The site on this target poses an awkward chemical problem: grease and negative charge sit side by side. F4, I5, F7 and L10 offer one oily patch, I47, L57, F61 and L72 another, and E3, D8, D56, E59 and E60 are scattered around them. What should a binder put opposite such a surface? The target is thioredoxin from Myroides, a small protein of a family known for reducing disulfide bonds.

Target sequence: MEEFIDFDNLKRPVLVQFYADWCTPCRTLSGIIDHIEEDIEAKVDLIRANIDQCKDLKEEFFVRSVPTMILLNKQGDIYWRQTGVVAPQEIMKHVWQVDKE

The binder is an 84-residue, three-helix miniprotein, and this is our first template.

Starting binder sequence: SEEVEEEQRELSRIRAILNGEDKSSGATSKQTMEMARELGNRIERRALEQGEMNDLSKAMILLAPVRYRRAKAAYERELAEANQ

Structure prediction before any mutation:
């Protein structure tokens, strides 16, 4: 049990929510995500990343504005990228489809 | 916290090497791949030992395979080009 991480593939797709404490629209998106969190986590892992603390991730995914969501498939490729607040139905649409590709 | 900041600096170095932004390191793409794996495992062990699985540690751990695969792809691309 020396390695806990499967480096060949992600176990599940990952939805990353990039936010910042100074970002008012980020609170709106966070509220939407909180409401559907169980539905999201049933399909993908959810990561909430503060861009002022996660500087490497911000640079890795070229995040220039918040809020931004990035959905990664199991291969680690970007399946969907969206800046701004979106409806919960749009989030779930992509969450349900990401594994099919 | 100082450990987390250093971990993020190490991650940034790996990304810079992979993007061609840090050529002074001298690390090969195979060495960079190994660095990414080792760092991911080290971050996970630190977070578990400290009982601290906050959003930042979770992010660094869950996304470690993404960094590794990017380094591995760079290495495999170099091997394919060398065979031409």
């Amino acid at each position: 049990m020396e390695e806990f991480i499967d480096f060949d593939n992600l176990k599940r797709p990952v939805l990353v929510q990039f936010y910042a404490d100074w970002c008012t629209p980020c609170r709106t998106l966070s509220g939407i995500i909180d409401h559907i969190e169980e539905d999201i986590e049933a399909k993908v892992d959810l990561i909430r990343a503060n861009i002022d603390q996660c500087k490497d991730l911000k640079e890795e995914f070229f995040v220039r504005s918040v809020p931004t969501m990035i959905l990664l498939n199991k291969q680690g490729d970007i399946y969907w990228r969206q800046t701004g607040v979106v409806a919960p139905q749009e989030i779930m649409k992509h969450v349900w489809q990401v594994d099919k590709e | 916290s100082e450990e987390v900041e250093e971990e993020q600096r190490e991650l940034s170095r790996i990304r810079a090497i992979l993007n061609g932004e840090d050529k002074s390191s001298g690390a090969t793409s195979k060495q960079t791949m190994e660095m990414a794996r080792e760092l991911g495992n080290r971050i996970e062990r630190r977070a578990l030992e400290q009982g601290e699985m906050n959003d930042l540690s979770k992010a660094m751990i869950l996304l470690a395979p993404v960094r590794y695969r990017r380094a591995k792809a760079a290495y495999e691309r170099e091997l394919a080009e060398a065979n031409q």

Every structure and every verdict below is computed from predicted complexes; nothing here has been measured at the bench.

In the starting model, binder helix 3 does most of the work. L62 and L63 cover target I47, P65 sits against I5, F7 and L10, and R67, R70 and K72 pair with target acids. Helix 1 adds R15, opposite D56. Helix 2 adds R37, E44 and L48 near E3, F4, I5 and F7. Each round changes the current template, and only a variant predicted to be better replaces it.

## Round 1: D55Q

Problem: D55 lies at the start of binder helix 3, just grazing target R48. Before I put D55Q on the order sheet, tell me: does it hurt predicted binding to the target?

Solution: Yes, predicted binding suffers badly, and the template stays. The substitution swaps a negative side chain for a neutral one of similar character. Losing a charge that suits R48 may matter, but the old contact is slight and the variant has no reliable modelled placement, so the size of the drop remains unexplained.

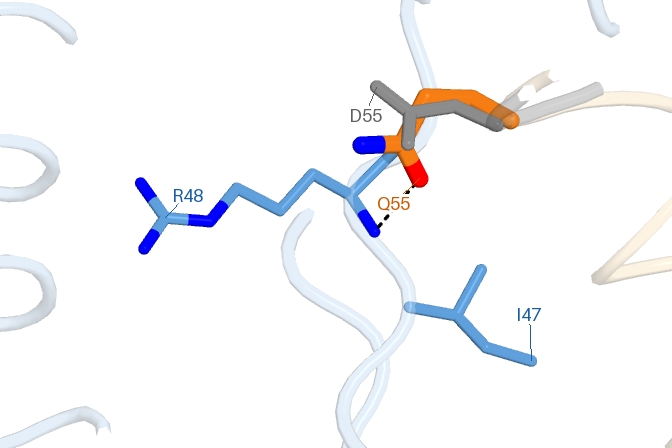
D55Q beside target residues I47 and R48, with the old side chain in gray, the new one in orange and the target's residues in blue. These views use one predicted model apiece and draw its polar contacts as dashes; the text counts only contacts that most of the models share.

## Round 2: L56S + V66I

Problem: Both positions are on binder helix 3. L56 lightly meets target Q53 and C54; V66 lightly meets L10, F61, L72 and G76. If you can, please tell me: with L56S + V66I, is the binder predicted to become less sticky?

Solution: Yes, much less sticky by prediction, so the template is kept. Serine gives up leucine's oily surface, while isoleucine adds a little bulk at 66. Either could be at fault; the pair is not separated, and the model cannot settle on a binding arrangement.

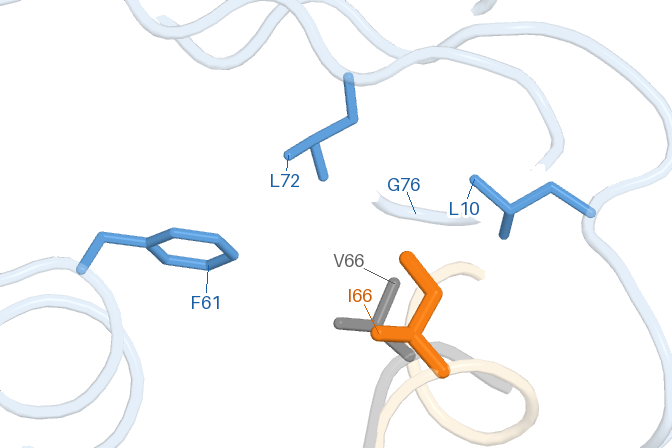
V66I beside target residues L10, F61, L72 and G76.

## Round 3: E44Y + A64T

Problem: On binder helix 2, E44 rests on target F4 and I5. On helix 3, A64 comes just within reach of I5 and F7. Could E44Y + A64T weaken the predicted interaction?

Solution: Yes, it likely weakens it, and by a wide margin; the template stands. Tyrosine could suit an oily patch, whereas threonine brings extra bulk and a hydroxyl to a small alanine's place. That makes A64T a suspect, not a proven culprit, since no dependable pose shows what happens.

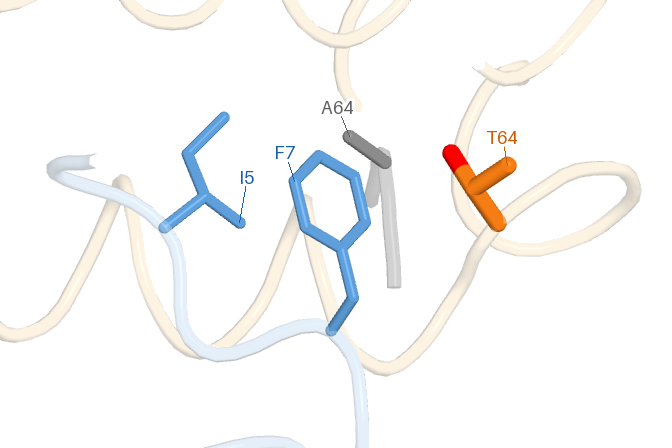
A64T laid onto the earlier design's pose, beside target residues I5 and F7.

## Round 4: A36E + L63A

Problem: A36, on binder helix 2, has only a faint contact with target F7. L63, on helix 3, covers I47 and L57. Before I put A36E + L63A on the order sheet, tell me: is binding predicted to suffer?

Solution: Yes, it suffers heavily, and the template does not change. One substitution brings a negative charge near an aromatic ring; the other trims away much of an oily contact. Both are plausible causes, but they arrive together, and the complex is not modelled with confidence.

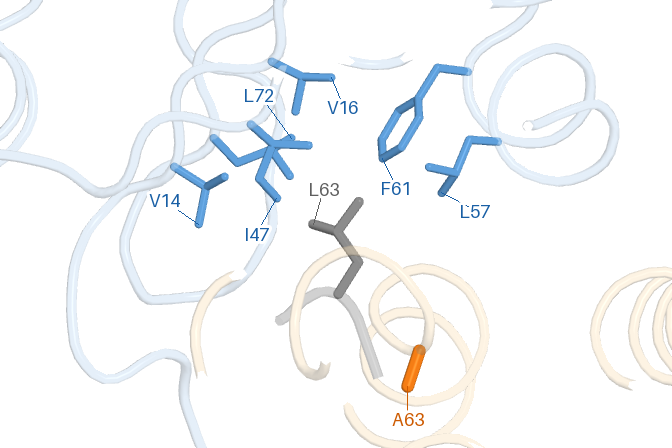
L63A laid onto the earlier design's pose, beside target residues V14, V16, I47, L57, F61 and L72.

## Round 5: L48E

Problem: L48, on binder helix 2, lies against target F4. If you can, please tell me: with the L48E variant, does the binder become less sticky in the prediction?

Solution: Yes, far less sticky, and the template holds. This substitution stands alone, so the loss belongs to it. A charged glutamate is probably a poor replacement for leucine against phenylalanine. The new contacts cannot be read, because the predicted placement is unreliable.

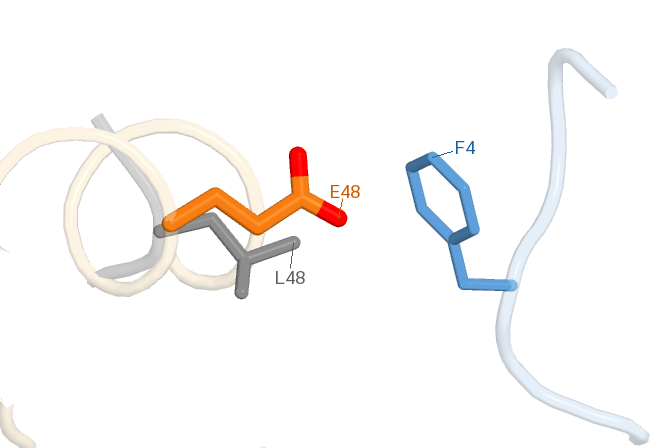
L48E laid onto the earlier design's pose, beside target residue F4.

## Round 6: R67Y

Problem: R67, on binder helix 3, forms salt bridges with target D56 and E60. Could R67Y weaken the predicted interaction?

Solution: Unlikely; it should strengthen it, and by a large margin. Y67 now joins the template. The arginine's salt bridges go, and tyrosine packs against E60 instead. Elsewhere, binder S12 hydrogen-bonds to D56, R15 pairs with E60, and R69 pairs with D77. Perhaps an uncharged residue at 67 leaves the acids free for those neighbors.

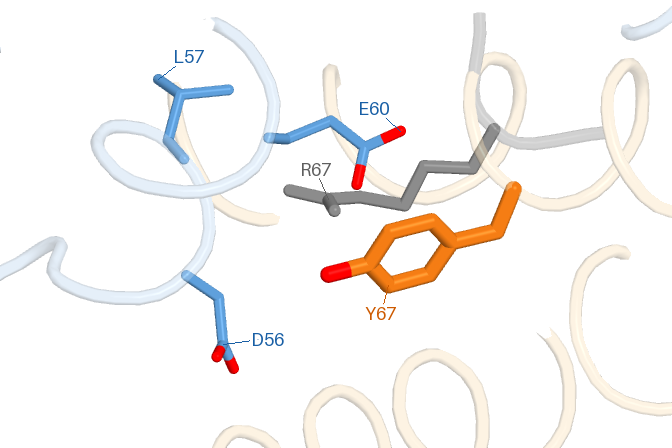
R67Y beside target residues D56, L57 and E60.

## Round 7: P65I

Problem: In the new template, P65 on binder helix 3 packs against target F7. Before I put P65I on the order sheet, tell me: does it hurt predicted binding?

Solution: No, it is predicted to help, plainly, and I65 enters the template. Isoleucine reaches I5 and L10 as well as F7, so a larger oily side chain seems to suit this pocket. There are costs, including R15's packing on E59 and L62's on V14. There are also gains: D55 now hydrogen-bonds to the backbone of R48, and V66 packs on F61.

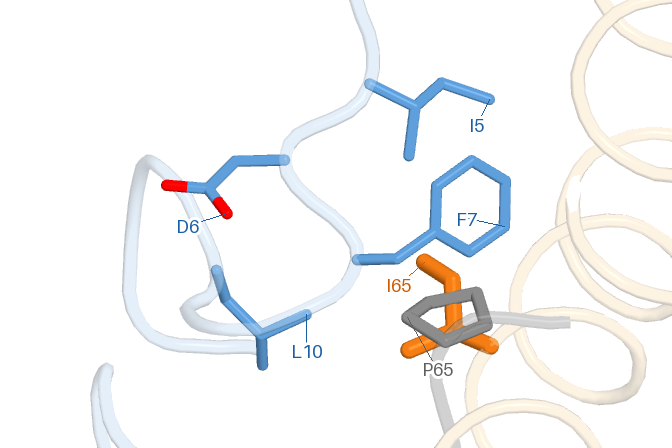
P65I beside target residues I5, D6, F7 and L10.

## Round 8: E44K

Problem: E44, on binder helix 2, now packs against target E3 and I5, which puts two negative charges near each other. If you can, please tell me: with E44K, is the binder predicted to be less sticky?

Solution: No, about equally sticky, so the template is unchanged. Lysine keeps both packing contacts and adds a hydrogen bond to the backbone of E3. Opposite charges ought to suit each other, yet the prediction barely responds; this spot may simply contribute little.

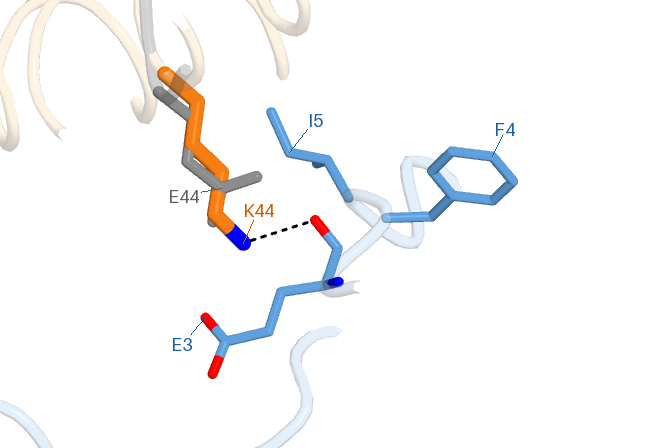
E44K beside target residues E3, F4 and I5.

## Round 9: E44Y

Problem: Same position, different chemistry: an aromatic ring in place of an acid. Could E44Y on its own weaken the predicted interaction?

Solution: Unlikely; it should stay similar, and the template remains. Y44 keeps its packing on target I5 but no longer packs on E3, while binder A59 gains contact with C54. The ring may roughly balance what it gives up. Alone and on this template, E44Y does not reproduce the collapse seen in Round 3.

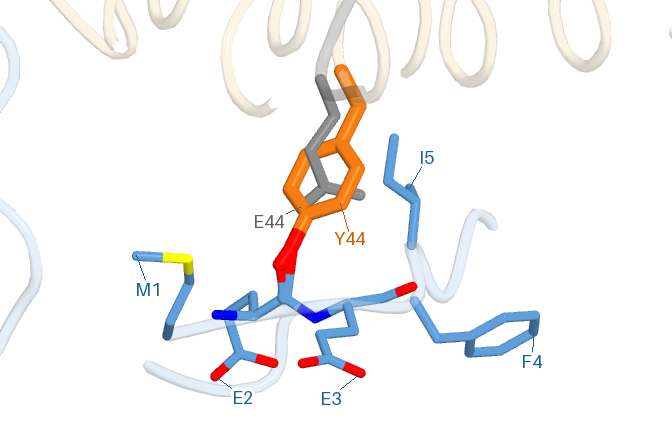
E44Y beside target residues M1, E2, E3, F4 and I5.

## Round 10: E44K + R69K

Problem: R69, on binder helix 3, hydrogen-bonds to the backbones of target D8 and Q75. Before I put E44K + R69K on the order sheet, tell me: does the pair hurt predicted binding?

Solution: No, it is essentially neutral by prediction, and neither substitution is carried forward. K69 keeps both backbone hydrogen bonds, as a positive, hydrogen-bonding side chain plausibly can. K44 still packs on I5, though its contact with E3 is gone.

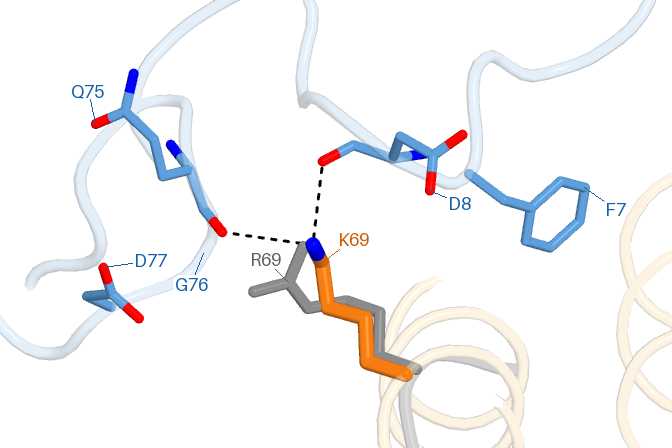
R69K beside target residues F7, D8, Q75, G76 and D77.

## Round 11: R37E

Problem: R37, on binder helix 2, packs against target F7. If you can, please tell me: with the R37E variant, is the binder predicted to become less sticky?

Solution: Yes, dramatically less sticky, and the template stays put. The substitution reverses the charge on a target face that already carries acids such as E3 and D8, so repulsion is a reasonable suspicion. With no trustworthy pose, it cannot be checked in the contacts.

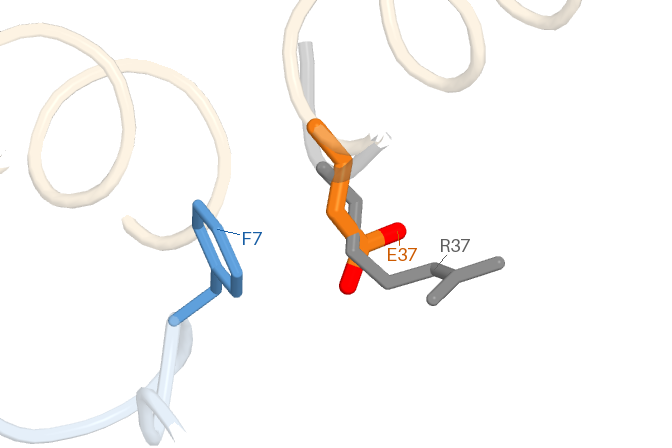
R37E laid onto the earlier design's pose, beside target residue F7.

## Round 12: E44R + L56F

Problem: E44 faces target E3 and I5 from binder helix 2; L56 packs on Q53 from helix 3. Could E44R + L56F weaken the predicted interaction?

Solution: Unlikely; it should stay similar, and the template is retained. R44 keeps its packing and hydrogen-bonds to the backbone of E3, while F56 reaches C54 as well as Q53. Against that, binder Q8 loses its hydrogen bond to the backbone of Q53, and N41 trades its packing on F7 for a hydrogen bond to the backbone of I5. Gains and losses may cancel.

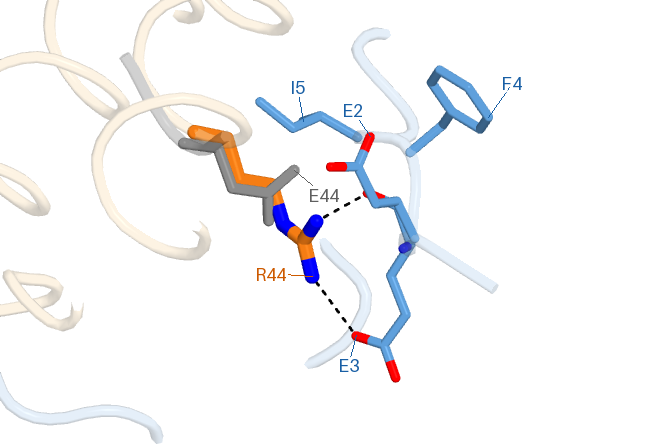
E44R beside target residues E2, E3, F4 and I5.

## Round 13: E44D

Problem: Now keep the negative charge at 44 but shorten the side chain. Before I put E44D on the order sheet, tell me: is binding predicted to suffer?

Solution: No, it is essentially neutral, and E44 remains in the template. D44 still packs on target I5 but drops its contact with E3, as a shorter side chain might. Binder A59 picks up packing on C54.

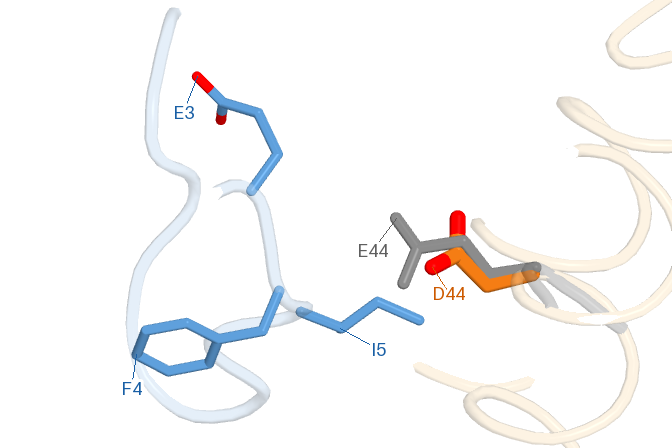
E44D beside target residues E3, F4 and I5.

## Round 14: R37W + A59M

Problem: R37 packs on target F7 from binder helix 2. A59, on helix 3, makes light contact with I47, A49, C54 and L57. If you can, please tell me: with R37W + A59M, is the binder predicted to be less sticky?

Solution: No, about equally sticky, so the template does not move. W37 still packs on F7, a natural partnership of aromatic rings. M59 packs more fully on A49, C54 and L57, but the added contact brings no predicted gain.

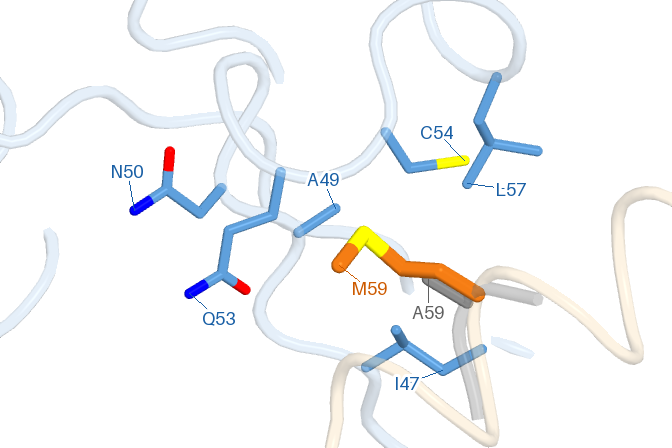
A59M beside target residues I47, A49, N50, Q53, C54 and L57.

## Round 15: Y67L + R69K

Problem: Y67 packs on target E60, and R69 holds the backbones of D8 and Q75, both from binder helix 3. Could Y67L + R69K weaken the predicted interaction?

Solution: Unlikely; it should strengthen it, plainly, and both substitutions enter the template. K69 keeps both hydrogen bonds. L67 hardly meets E60, but binder L63 now packs there. Since R69K shows no benefit in Round 10, Y67L is the likelier source, though it is never tested alone. The contacts themselves do not clearly explain the gain.

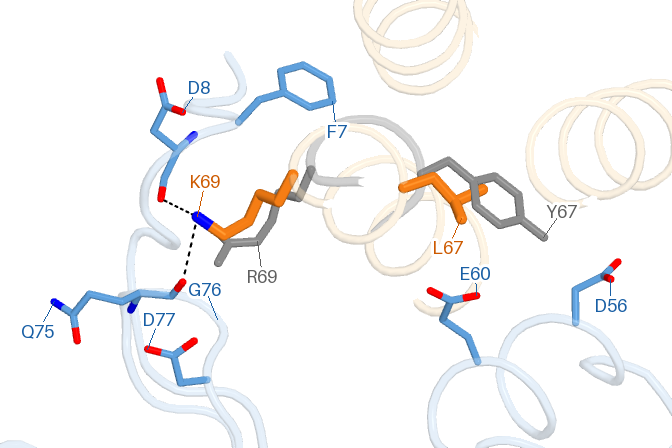
Y67L and R69K beside target residues F7, D8, D56, E60, Q75, G76 and D77.

## Round 16: Y68R

Problem: Y68, on binder helix 3, packs against target F7, with D8 close by. Before I put Y68R on the order sheet, tell me: does it hurt predicted binding?

Solution: No, it is essentially neutral, and Y68 stays in the template. R68 still packs on F7, hydrogen-bonds to its backbone and forms a salt bridge with D8. Meanwhile, N41 loses its packing on F7 and K69 its hydrogen bond to the backbone of D8. The new charge pair may only offset those losses.

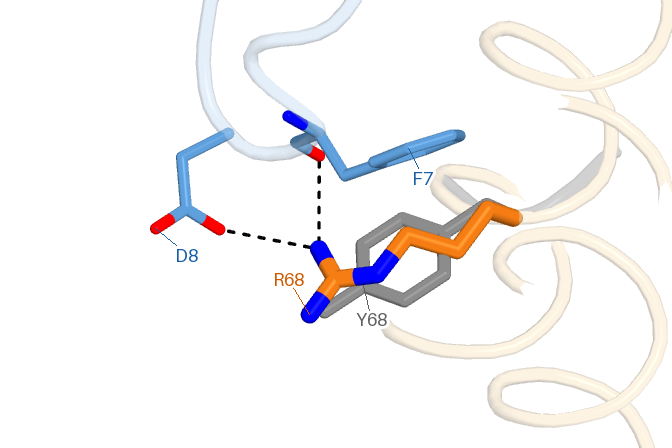
Y68R beside target residues F7 and D8.

## Round 17: V66A

Problem: V66, on binder helix 3, packs on target E60 and F61. If you can, please tell me: with the V66A variant, is the binder predicted to become less sticky?

Solution: No, about equally sticky, and the template is kept. The smaller alanine only grazes E60 and F61, and binder R70 loses its packing on E60. The prediction hardly registers this, so valine's extra bulk is probably not critical here.

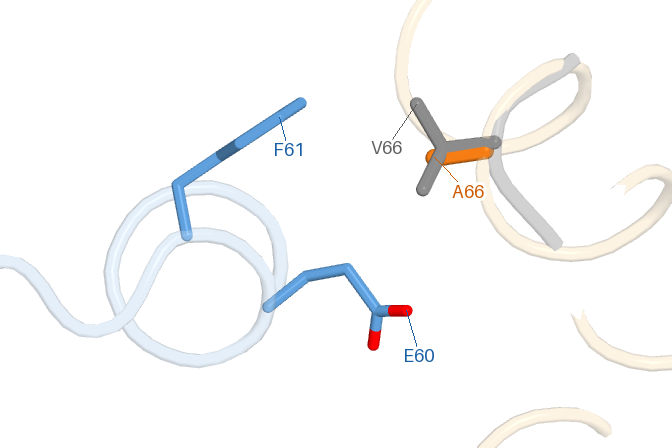
V66A beside target residues E60 and F61.

## Round 18: R37Y

Problem: R37 again, on binder helix 2 against target F7, this time exchanged for a neutral aromatic. Could R37Y weaken the predicted interaction?

Solution: Unlikely; it should stay similar, and R37 remains. Y37 also packs on F7. An aromatic ring seems able to stand in for arginine's long side chain here.

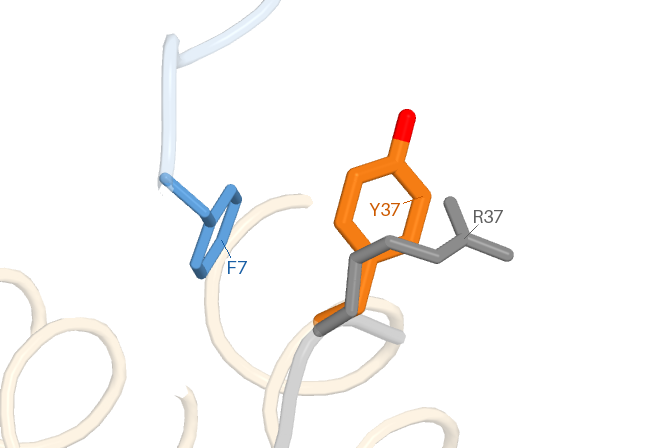
R37Y beside target residue F7.

## What this target wants

The overall best is the template from Round 15: the starting binder with P65I, R67L and R69K. It is predicted to be far better than the start.

Final binder sequence: SEEVEEEQRELSRIRAILNGEDKSSGATSKQTMEMARELGNRIERRALEQGEMNDLSKAMILLAIVLYKRAKAAYERELAEANQ

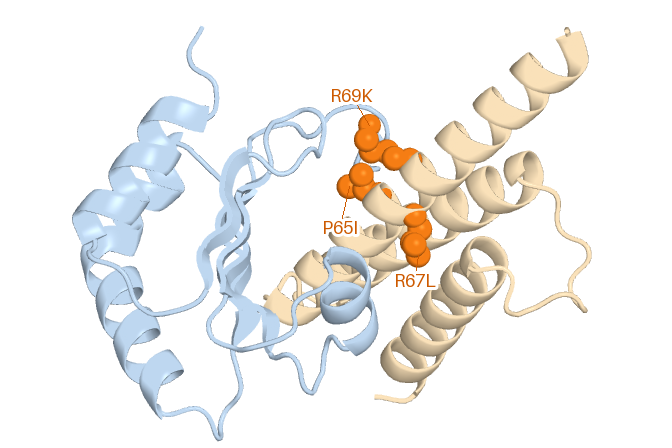
The whole final complex, with the target in pale blue, the binder in pale orange and the side chains that differ from the start as orange spheres.

The predictions favor a binder whose third helix carries an oily core with positive charges around it. At 65, isoleucine outperforms proline against I5, F7 and L10. L62 and L63 cover I47 and L57; L63 probably needs its bulk, although L63A is only tried alongside A36E. At 67, salt bridges are not the answer: tyrosine beats arginine, and leucine appears better still, with the caveat that it arrives with R69K.

Position 69 needs a side chain that can hold the backbones of D8 and Q75, and arginine or lysine will do. R15, R70 and K72 pair with target acids in the final model, but none is ever varied, so their importance is only inferred. D55 is worth keeping, since glutamine there is predicted to be costly.

On helix 2, position 37 accepts arginine, tyrosine or tryptophan against F7, but not glutamate. Position 48 should stay oily rather than acidic. Position 44 is forgiving: acid, base and aromatic all score alike on the improved template. Positions 66 and 68 also tolerate the single changes tried on it, V66A and Y68R.

What should you avoid? Above all, new negative charge at 37 or 48. Be cautious, too, about serine at 56 and threonine at 64, which appear only in pairs that fail in the predictions. And do not assume that an extra contact means a better binder: several rounds add one and gain nothing.